Reading a Nanobody Interface One Substitution at a Time

The target was a DUF1311 domain-containing protein from Enterobacter, possibly only one domain of it. The binder was a nanobody, numbered sequentially along its chain. Its second and third binding loops, CDR2 and CDR3, made nearly all the contacts.

Target sequence: MKVIYQKIYTIIESRNVPDVAKNFELAQKSWLVSRENWCDVQGFMIGSPMYSVFRMDMNISRVDDLNDLLDQIQN
Starting design: EVQLVESGGGLVQPGGSLRLSCAASGFTFSDYTMAWFRQAPGKEREFVAESFDEVRTRYGASVVGRFTMSRDDSKNTVYLQMNSLRAEDTAVYYCAAADVMDSNYDDGYWGQGTLVTVSS

Predicted starting complex, target first:
């Protein structure tokens, strides 16, 4: 995830759109908070050994979304 | 070079307390989630505690209510306060770090460990 995020951030930054770059950073930060909150909800219902599985599932989905964005902005 | 150095392990009686420290260097500390794991001889590695940031902390079921993890980003250090120690807490305790975006300790950094022995 980190590599794809940084690649997108570099492209946005190179286009001299600082408000868009700031919003992209805030969007990812907010998503990370949401991921951790969701892990806490599921961990309460299922147990702590599942945190790595919960994160992995959400990370895969987020990587797909970030790849879709990357494809849109490279074209 | 990334380094995680645990300290504070030792021999303690049941019901006693110990405080572990892990000093980190070689990465931007605020970009990393920090954790304690432990491994007893012949057992699988067990999750003990995680500090995702200065606010969010999680505990394994076997230690909740007895152990407290804290994080000081100004010192690049995490701590594990272990109270009400039991014989089953005897293990090598490892400090681990992973980037917050992936939060996967299997791809992260690990210290060499510090031995905690709880015995009469």
């Amino acid at each position: 995830m980190k590599v794809i995020y940084q690649k997108i951030y570099t492209i946005i930054e190179s286009r001299n759109v600082p408000d868009v770059a700031k919003n992209f950073e805030l969007a990812q930060k907010s998503w990370l908070v949401s991921r951790e909150n969701w892990c806490d909800v599921q961990g309460f219902m299922i147990g702590s050994p599942m945190y790595s599985v919960f994160r992995m599932d959400m990370n895969i989905s987020r990587v797909d979304d970030l790849n879709d964005l990357l494809d849109q902005i490279q074209n | 070079e990334v380094q995680l150095v645990e300290s504070g392990g030792g021999l303690v009686q049941p019901g006693g307390s110990l405080r572990l420290s892990c000093a980190a260097s070689g990465f931007t500390f605020s970009d990393y989630t920090m954790a304690w794991f432990r491994q007893a001889p012949g057992k699988e590695r067990e999750f003990v505690a995680e500090s995702f940031d200065e606010v969010r902390t999680r505990y394994g079921a076997s230690v909740v209510g007895r152990f407290t993890m804290s994080r000081d980003d100004s010192k690049n250090t995490v701590y594990l306060q272990m109270n009400s120690l039991r014989a089953e807490d005897t293990a090598v305790y490892y400090c681990a770090a992973a980037d917050v975006m992936d939060s996967n300790y299997d791809d992260g950094y690990w210290g060499q460990g510090t031995l905690v022995t709880v015995s009469s």

In the starting design, CDR2 lay over a charged stretch of target helix. Binder R56 and R58 both formed salt bridges with target D40, and R58 also bridged target E36. Binder F52 packed on E36, while binder E50 paired with target R55 despite sitting close to the like-charged E36. CDR3 reached the start of the target chain: binder D99 bridged target K2, M101 packed on K2 and Y5, and D102 packed on M1. Binder S103 hydrogen-bonded to target R35 and packed on R55.

Structures and outcomes alike were computed: the verdicts on binding come from scoring predicted complexes, not from experiments. In each round, substitutions were made in the parent, meaning the best design so far, and the result was compared with it.

1. Round 1 tested R56→Y + R58→K, both in CDR2. Predicted affinity fell sharply, and the parent was kept. In the parent, R56 packed on target E36, hydrogen-bonded to N37 and bridged D40, while R58 bridged E36 and D40. The variant gave no pose reliable enough to show what replaced these contacts. K58 kept a positive charge but Y56 did not, so a lost charge facing D40 may have contributed.

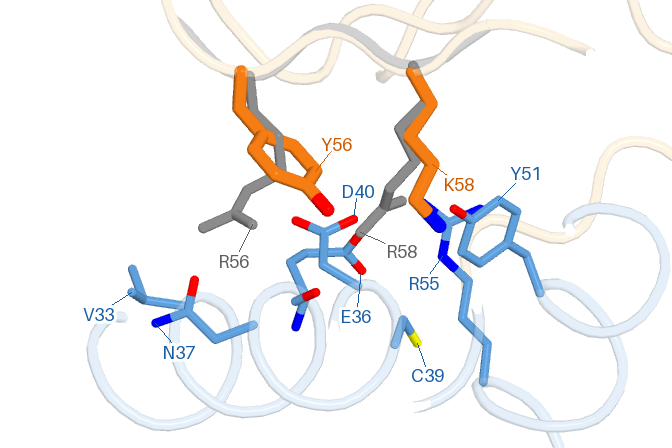
R56→Y and R58→K laid onto the earlier design's pose, near target E36, N37 and D40; old side chains are gray, new ones orange and target residues blue. Dashes in these pictures mark polar contacts in a single prediction; the text counts only contacts that most of the models share.

2. Round 2 tested F52→L + R58→I, again in CDR2. The pair was predicted to destabilize the complex strongly, so neither was carried forward. F52 had packed on target E36, and R58 had bridged E36 and D40 while packing on Y51. The new pose was too uncertain to interpret. I58 has no charge to offer the two target acids, a plausible reason for some of the loss, though the pair cannot be separated.

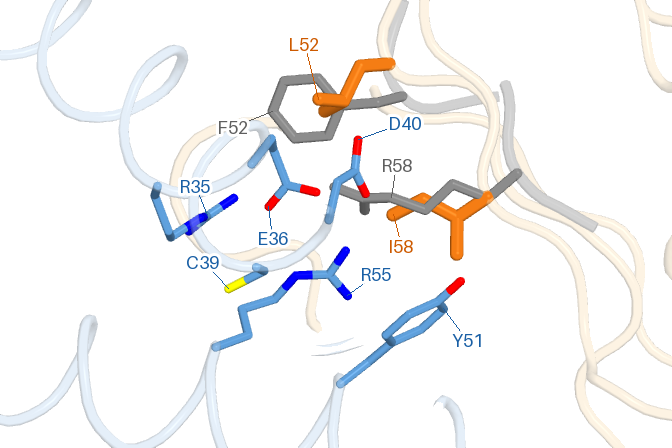
F52→L and R58→I, with target E36, D40, Y51 and R55 among the residues drawn.

3. Round 3 tested S103→Y in CDR3. This was expected to reduce affinity, and the parent stayed in place. S103 had hydrogen-bonded to target R35 and packed on R55; Y103 kept the packing but moved its hydrogen bond to R55. Elsewhere, binder E50 lost its salt bridge with R55, and R56 no longer packed on E36. The bulkier side chain may have disturbed its neighbors.

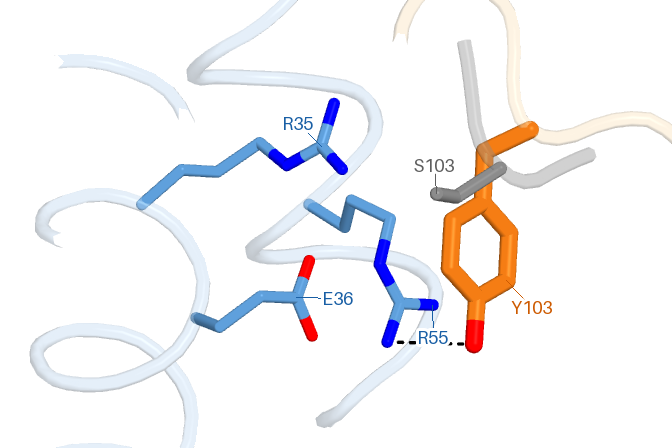
S103→Y, with target R35, E36 and R55.

4. Round 4 tested E50→Y + F52→H in CDR2. Predicted affinity dropped steeply, leaving the parent unchanged. E50 had formed a salt bridge with target R55, and F52 had packed on E36. With no dependable pose for the variant, the replacement contacts are unknown. Y50 cannot supply the negative charge that paired with R55, which may explain part of the result; the share due to H52 is unresolved.

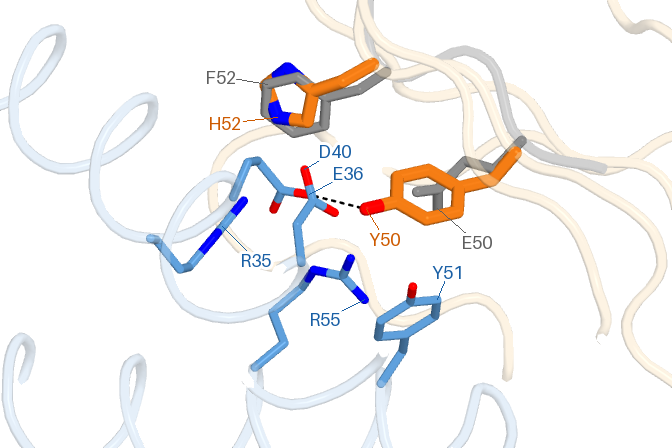
E50→Y and F52→H, with target R35, E36, D40, Y51 and R55.

5. Round 5 tested M101→I in CDR3. The complex was predicted to be less stable, and M101 was retained. M101 had packed on target K2 and Y5; I101 packed on M1 and K2 instead, giving up Y5. The backbone hydrogen bond to R35 survived, but binder D99 lost its salt bridge with K2. The shorter, branched side chain probably filled this area less well.

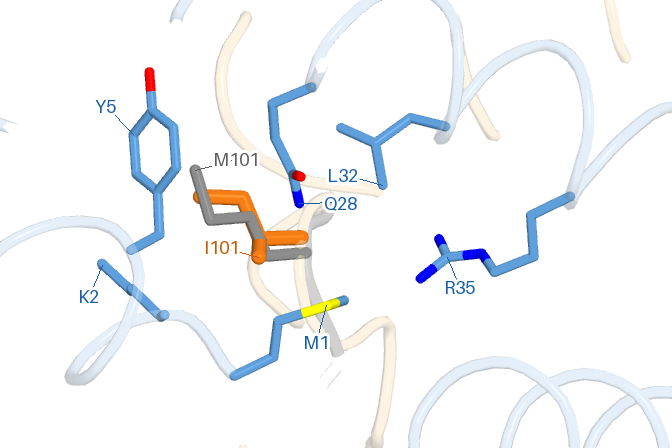
M101→I, with target M1, K2, Y5, Q28, L32 and R35.

6. Round 6 tested R56→G in CDR2 + Y105→N in CDR3. A large fall in affinity was predicted, and neither substitution was kept. R56 had packed on target E36, bonded to N37 and bridged D40, whereas Y105 had only a marginal contact with R55. The variant's pose could not be trusted. Glycine has no side chain to make any of R56's contacts, so that loss is the likelier contributor, though the pair was not separated.

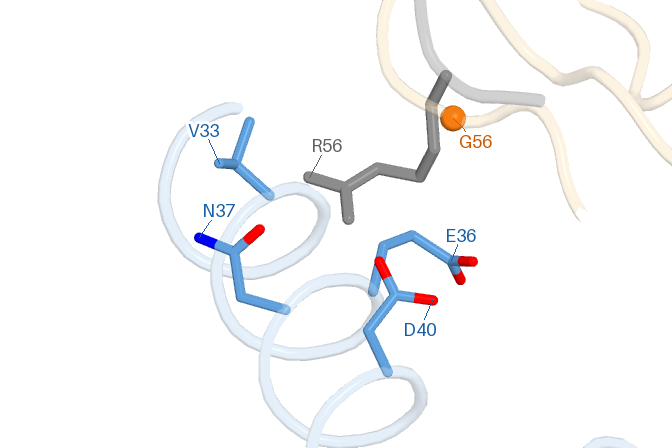
R56→G laid onto the earlier design's pose, with target V33, E36, N37 and D40.

7. Round 7 tested R58→K alone in CDR2. Predicted affinity rose, and K58 was carried into the new parent. Like R58, K58 bridged target E36 and D40, hydrogen-bonded to the backbone of E36 and packed on Y51, with R55's like charge still nearby. It also packed on D40. Binder R56 lost its own bridge to D40 but gained packing on V33. The preserved positive charge explains why the site tolerated lysine better than it explains the gain. Set beside round 1, this result points to R56→Y as the source of that earlier loss.

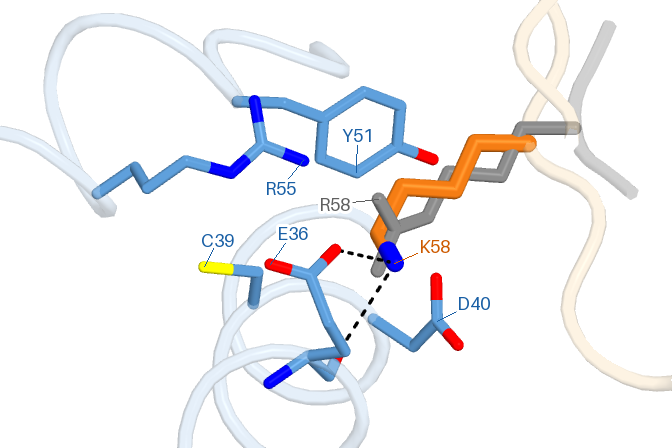
R58→K, with target E36, C39, D40, Y51 and R55.

8. Round 8 tested E50→D in CDR2 + S103→A in CDR3. Together they were predicted to stabilize the complex, and both entered the parent. D50 kept the salt bridge with target R55 and was no longer listed close to the like-charged E36. A103 still packed on R55 but lost the hydrogen bond to R35, while binder F52 gained packing on L32. Less repulsion from E36 is one possible reason, but the two contributions were not separated.

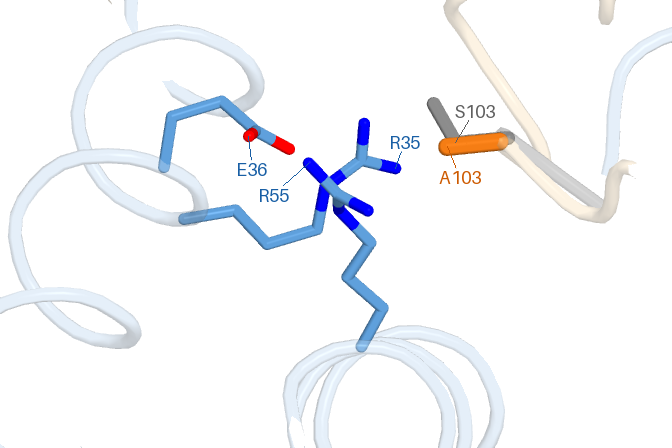
S103→A, with target R35, E36 and R55.

9. Round 9 tested A98→G + V100→K, both in CDR3. The pair was expected to enhance affinity, and both became part of the parent. Position 98 had no steady target contact before or after, and residue 100 kept the same backbone hydrogen bond to target R35. The changes lay nearby: F52 gained V33, and M101 gained L32 and exchanged its backbone bond to R35 for one to N59. The direct contacts do not explain the gain; a small shift in the loop is possible.

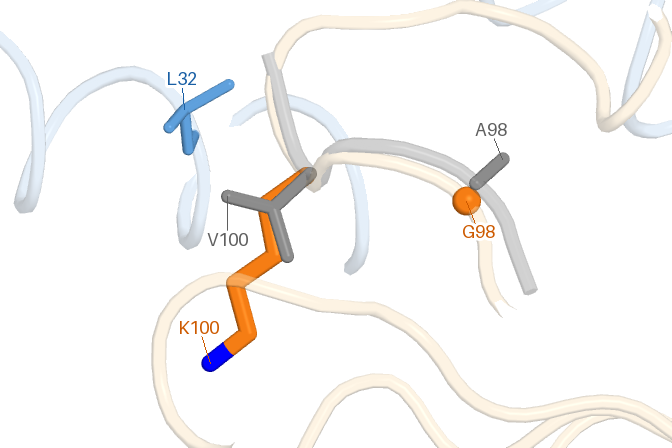
A98→G and V100→K, with target L32.

10. Round 10 tested R56→L alone in CDR2. Affinity was predicted to decrease, so R56 remained. In this parent, R56 hydrogen-bonded to target N37; L56 made only glancing contact with V33, E36 and N37. M101 also lost its packing on L32. Leucine's side chain cannot hydrogen-bond, which fits the loss in this polar, acidic surroundings.

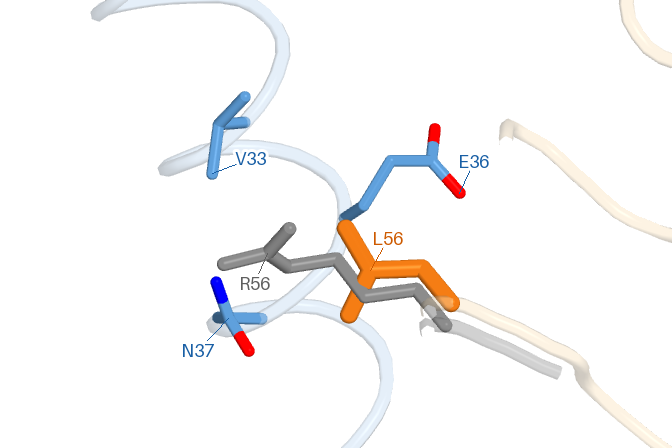
R56→L, with target V33, E36 and N37.

11. Round 11 tested F52→W + K58→R in CDR2. The combination was predicted to weaken binding, and the parent was not replaced. W52 still packed on target L32 and E36 but lost V33. R58 kept both salt bridges and its packing on Y51 but lost the packing on D40. The larger ring may have fitted less well beside V33, although the return to arginine could also have contributed, as round 7 had favored lysine.

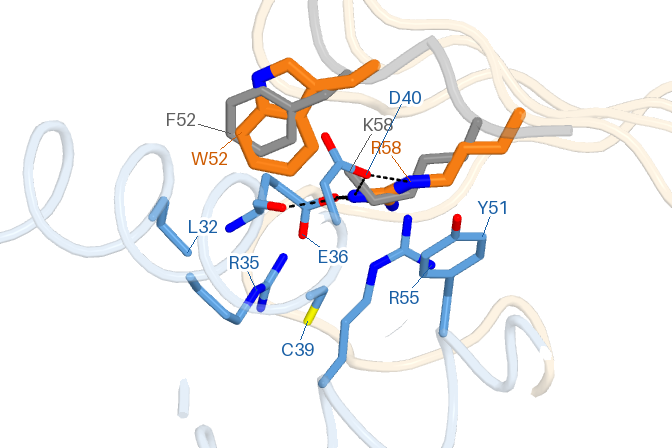
F52→W and K58→R, with target L32, E36, D40, Y51 and R55 among the residues drawn.

12. Round 12 tested F52→N + Y59→F in CDR2. A severe loss of affinity was predicted, and both were dropped. F52 had packed on target L32, V33 and E36; N52 kept only E36. Residue 59 stayed at the margin near P49 and Y51 in either form. Small, polar asparagine is a poor match for L32 and V33, so position 52 is the more likely source, without proof from this pair.

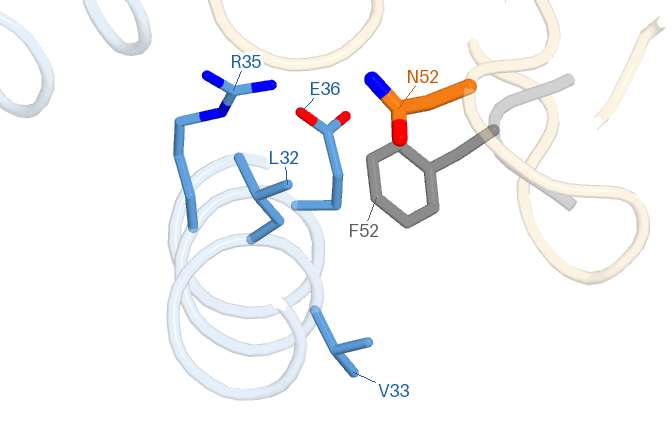
F52→N, with target L32, V33, R35 and E36.

13. Round 13 tested K58→Y + Y59→T in CDR2. The complex was predicted to be strongly destabilized, and the parent remained. K58 had bridged target E36 and D40; Y58 instead hydrogen-bonded to the backbone of S48 and packed on S48 and Y51. T59 lost even the slight contact Y59 had made. Tyrosine lacks the positive charge that met the two acids, a likely part of the cause.

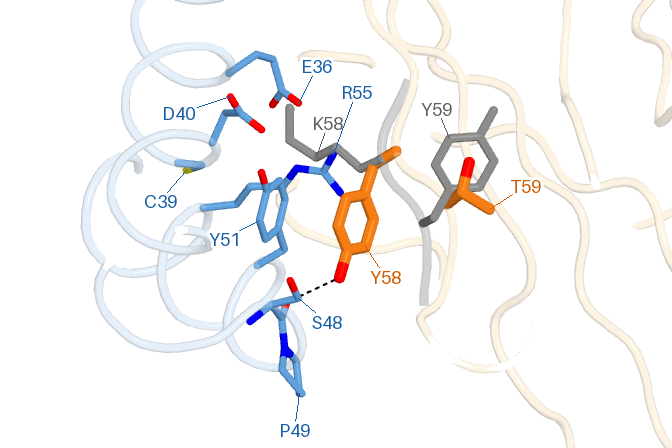
K58→Y and Y59→T, with target E36, D40, S48, P49 and Y51 among the residues drawn.

14. Round 14 tested K58→Y in CDR2 + Y105→F in CDR3. Predicted affinity declined, though less severely than in round 13, and neither change was kept. Here Y58 retained the hydrogen bond to the backbone of target E36 and the packing on D40 and Y51, but both salt bridges were gone. F105 lost a marginal contact with R55. The missing charge at position 58 again offers a reasonable explanation.

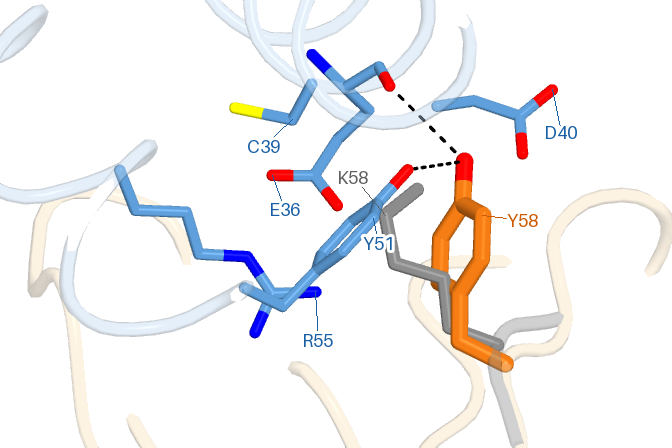
K58→Y, with target E36, C39, D40, Y51 and R55.

15. Round 15 tested F52→Y + K58→N in CDR2. This was expected to lower affinity, so the parent carried on. Y52 packed on target L32 and E36 but not V33, while N58 kept only the packing on Y51. Asparagine is uncharged and could not replace the salt bridges with E36 and D40, which probably mattered, though Y52 may have added to the loss.

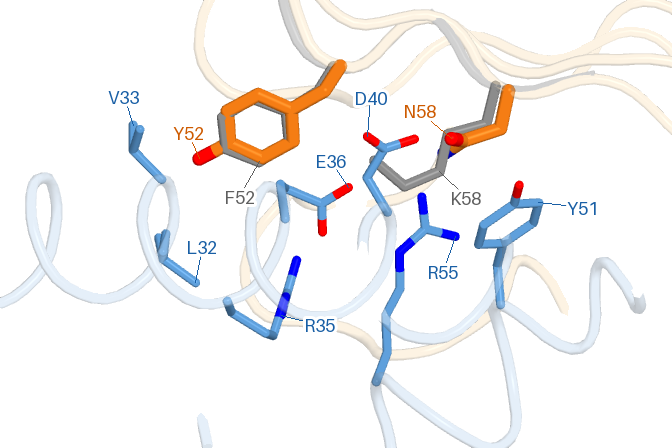
F52→Y and K58→N, with target L32, V33, E36, D40 and Y51 among the residues drawn.

16. Round 16 tested K100→Q in CDR3. Predicted affinity was essentially unchanged, and K100 stayed in the parent. Q100 kept the backbone hydrogen bond to target R35 and added one to K29. That extra bond brought no clear predicted benefit, and the contacts do not show why.

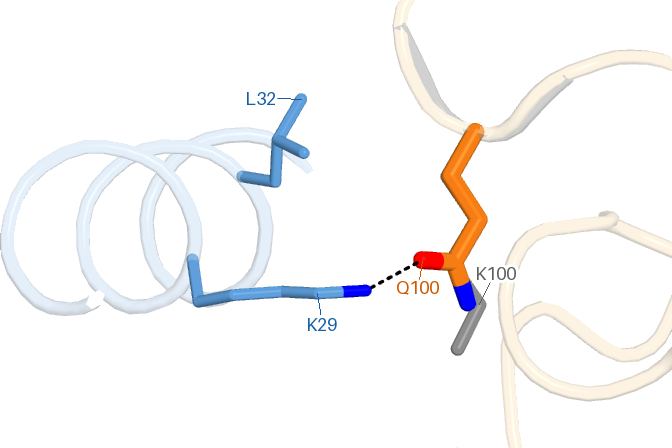
K100→Q, with target K29 and L32.

17. Round 17 tested R56→V in CDR2 + D102→L in CDR3. Affinity was predicted to fall heavily, and both were rejected. R56 had hydrogen-bonded to target N37, while V56 only brushed E36, N37 and D40. Residue 102 had slight contacts in both forms. Valine can neither hydrogen-bond through its side chain nor carry a charge, which may account for part of the loss; L102's share is unknown.

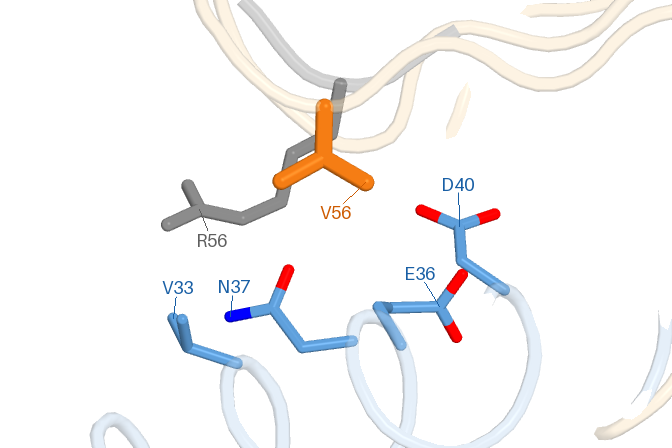
R56→V, with target V33, E36, N37 and D40.

The overall best was therefore the parent set in round 9, carrying E50→D, R58→K, A98→G, V100→K and S103→A. Its predicted affinity was far above that of the starting design, and its modelled interface was confident.

Final design: EVQLVESGGGLVQPGGSLRLSCAASGFTFSDYTMAWFRQAPGKEREFVADSFDEVRTKYGASVVGRFTMSRDDSKNTVYLQMNSLRAEDTAVYYCAAGDKMDANYDDGYWGQGTLVTVSS

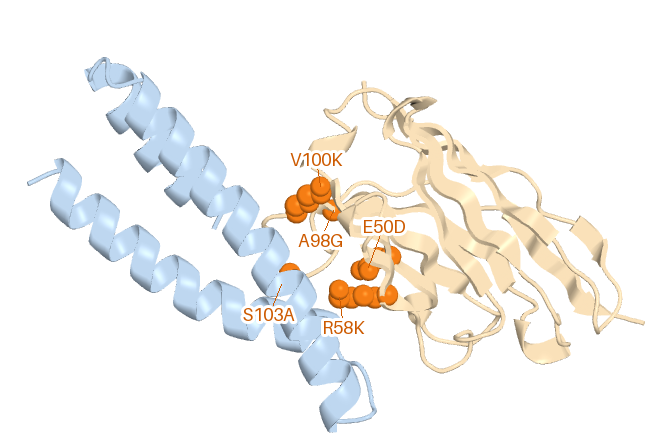
The whole final complex, with the target in pale blue, the binder in pale orange and the side chains that differ from the start as orange spheres.

What this target wants from a binder, as far as the predictions show, is charge matched to charge around a small greasy patch. At position 58 they favored a positive side chain facing target E36 and D40, with lysine ahead of arginine when tested alone; every uncharged replacement came out worse, though always alongside another change. At position 56 they favored arginine near N37 and the same acids. Leucine alone lowered predicted affinity, and Y, G and V appeared in pairs that fell sharply.

Position 52 favored phenylalanine, packed on target L32, V33 and E36. L, H, N, W and Y all accompanied losses, but never alone, so the preference is consistent rather than proven. Position 50 suited a negative side chain that pairs with target R55. Aspartate was favored only together with S103→A, and tyrosine failed only in a pair.

In CDR3, methionine at 101 was favored over isoleucine, and a small residue at 103 over tyrosine. Position 100 accepted lysine or glutamine about equally. D99 paired with target K2 in the final model but was never varied, so keeping it is a sensible default, not a tested rule. The main things to avoid are removing positive charge opposite E36 and D40, shrinking or adding polarity at position 52, and placing bulk at position 103.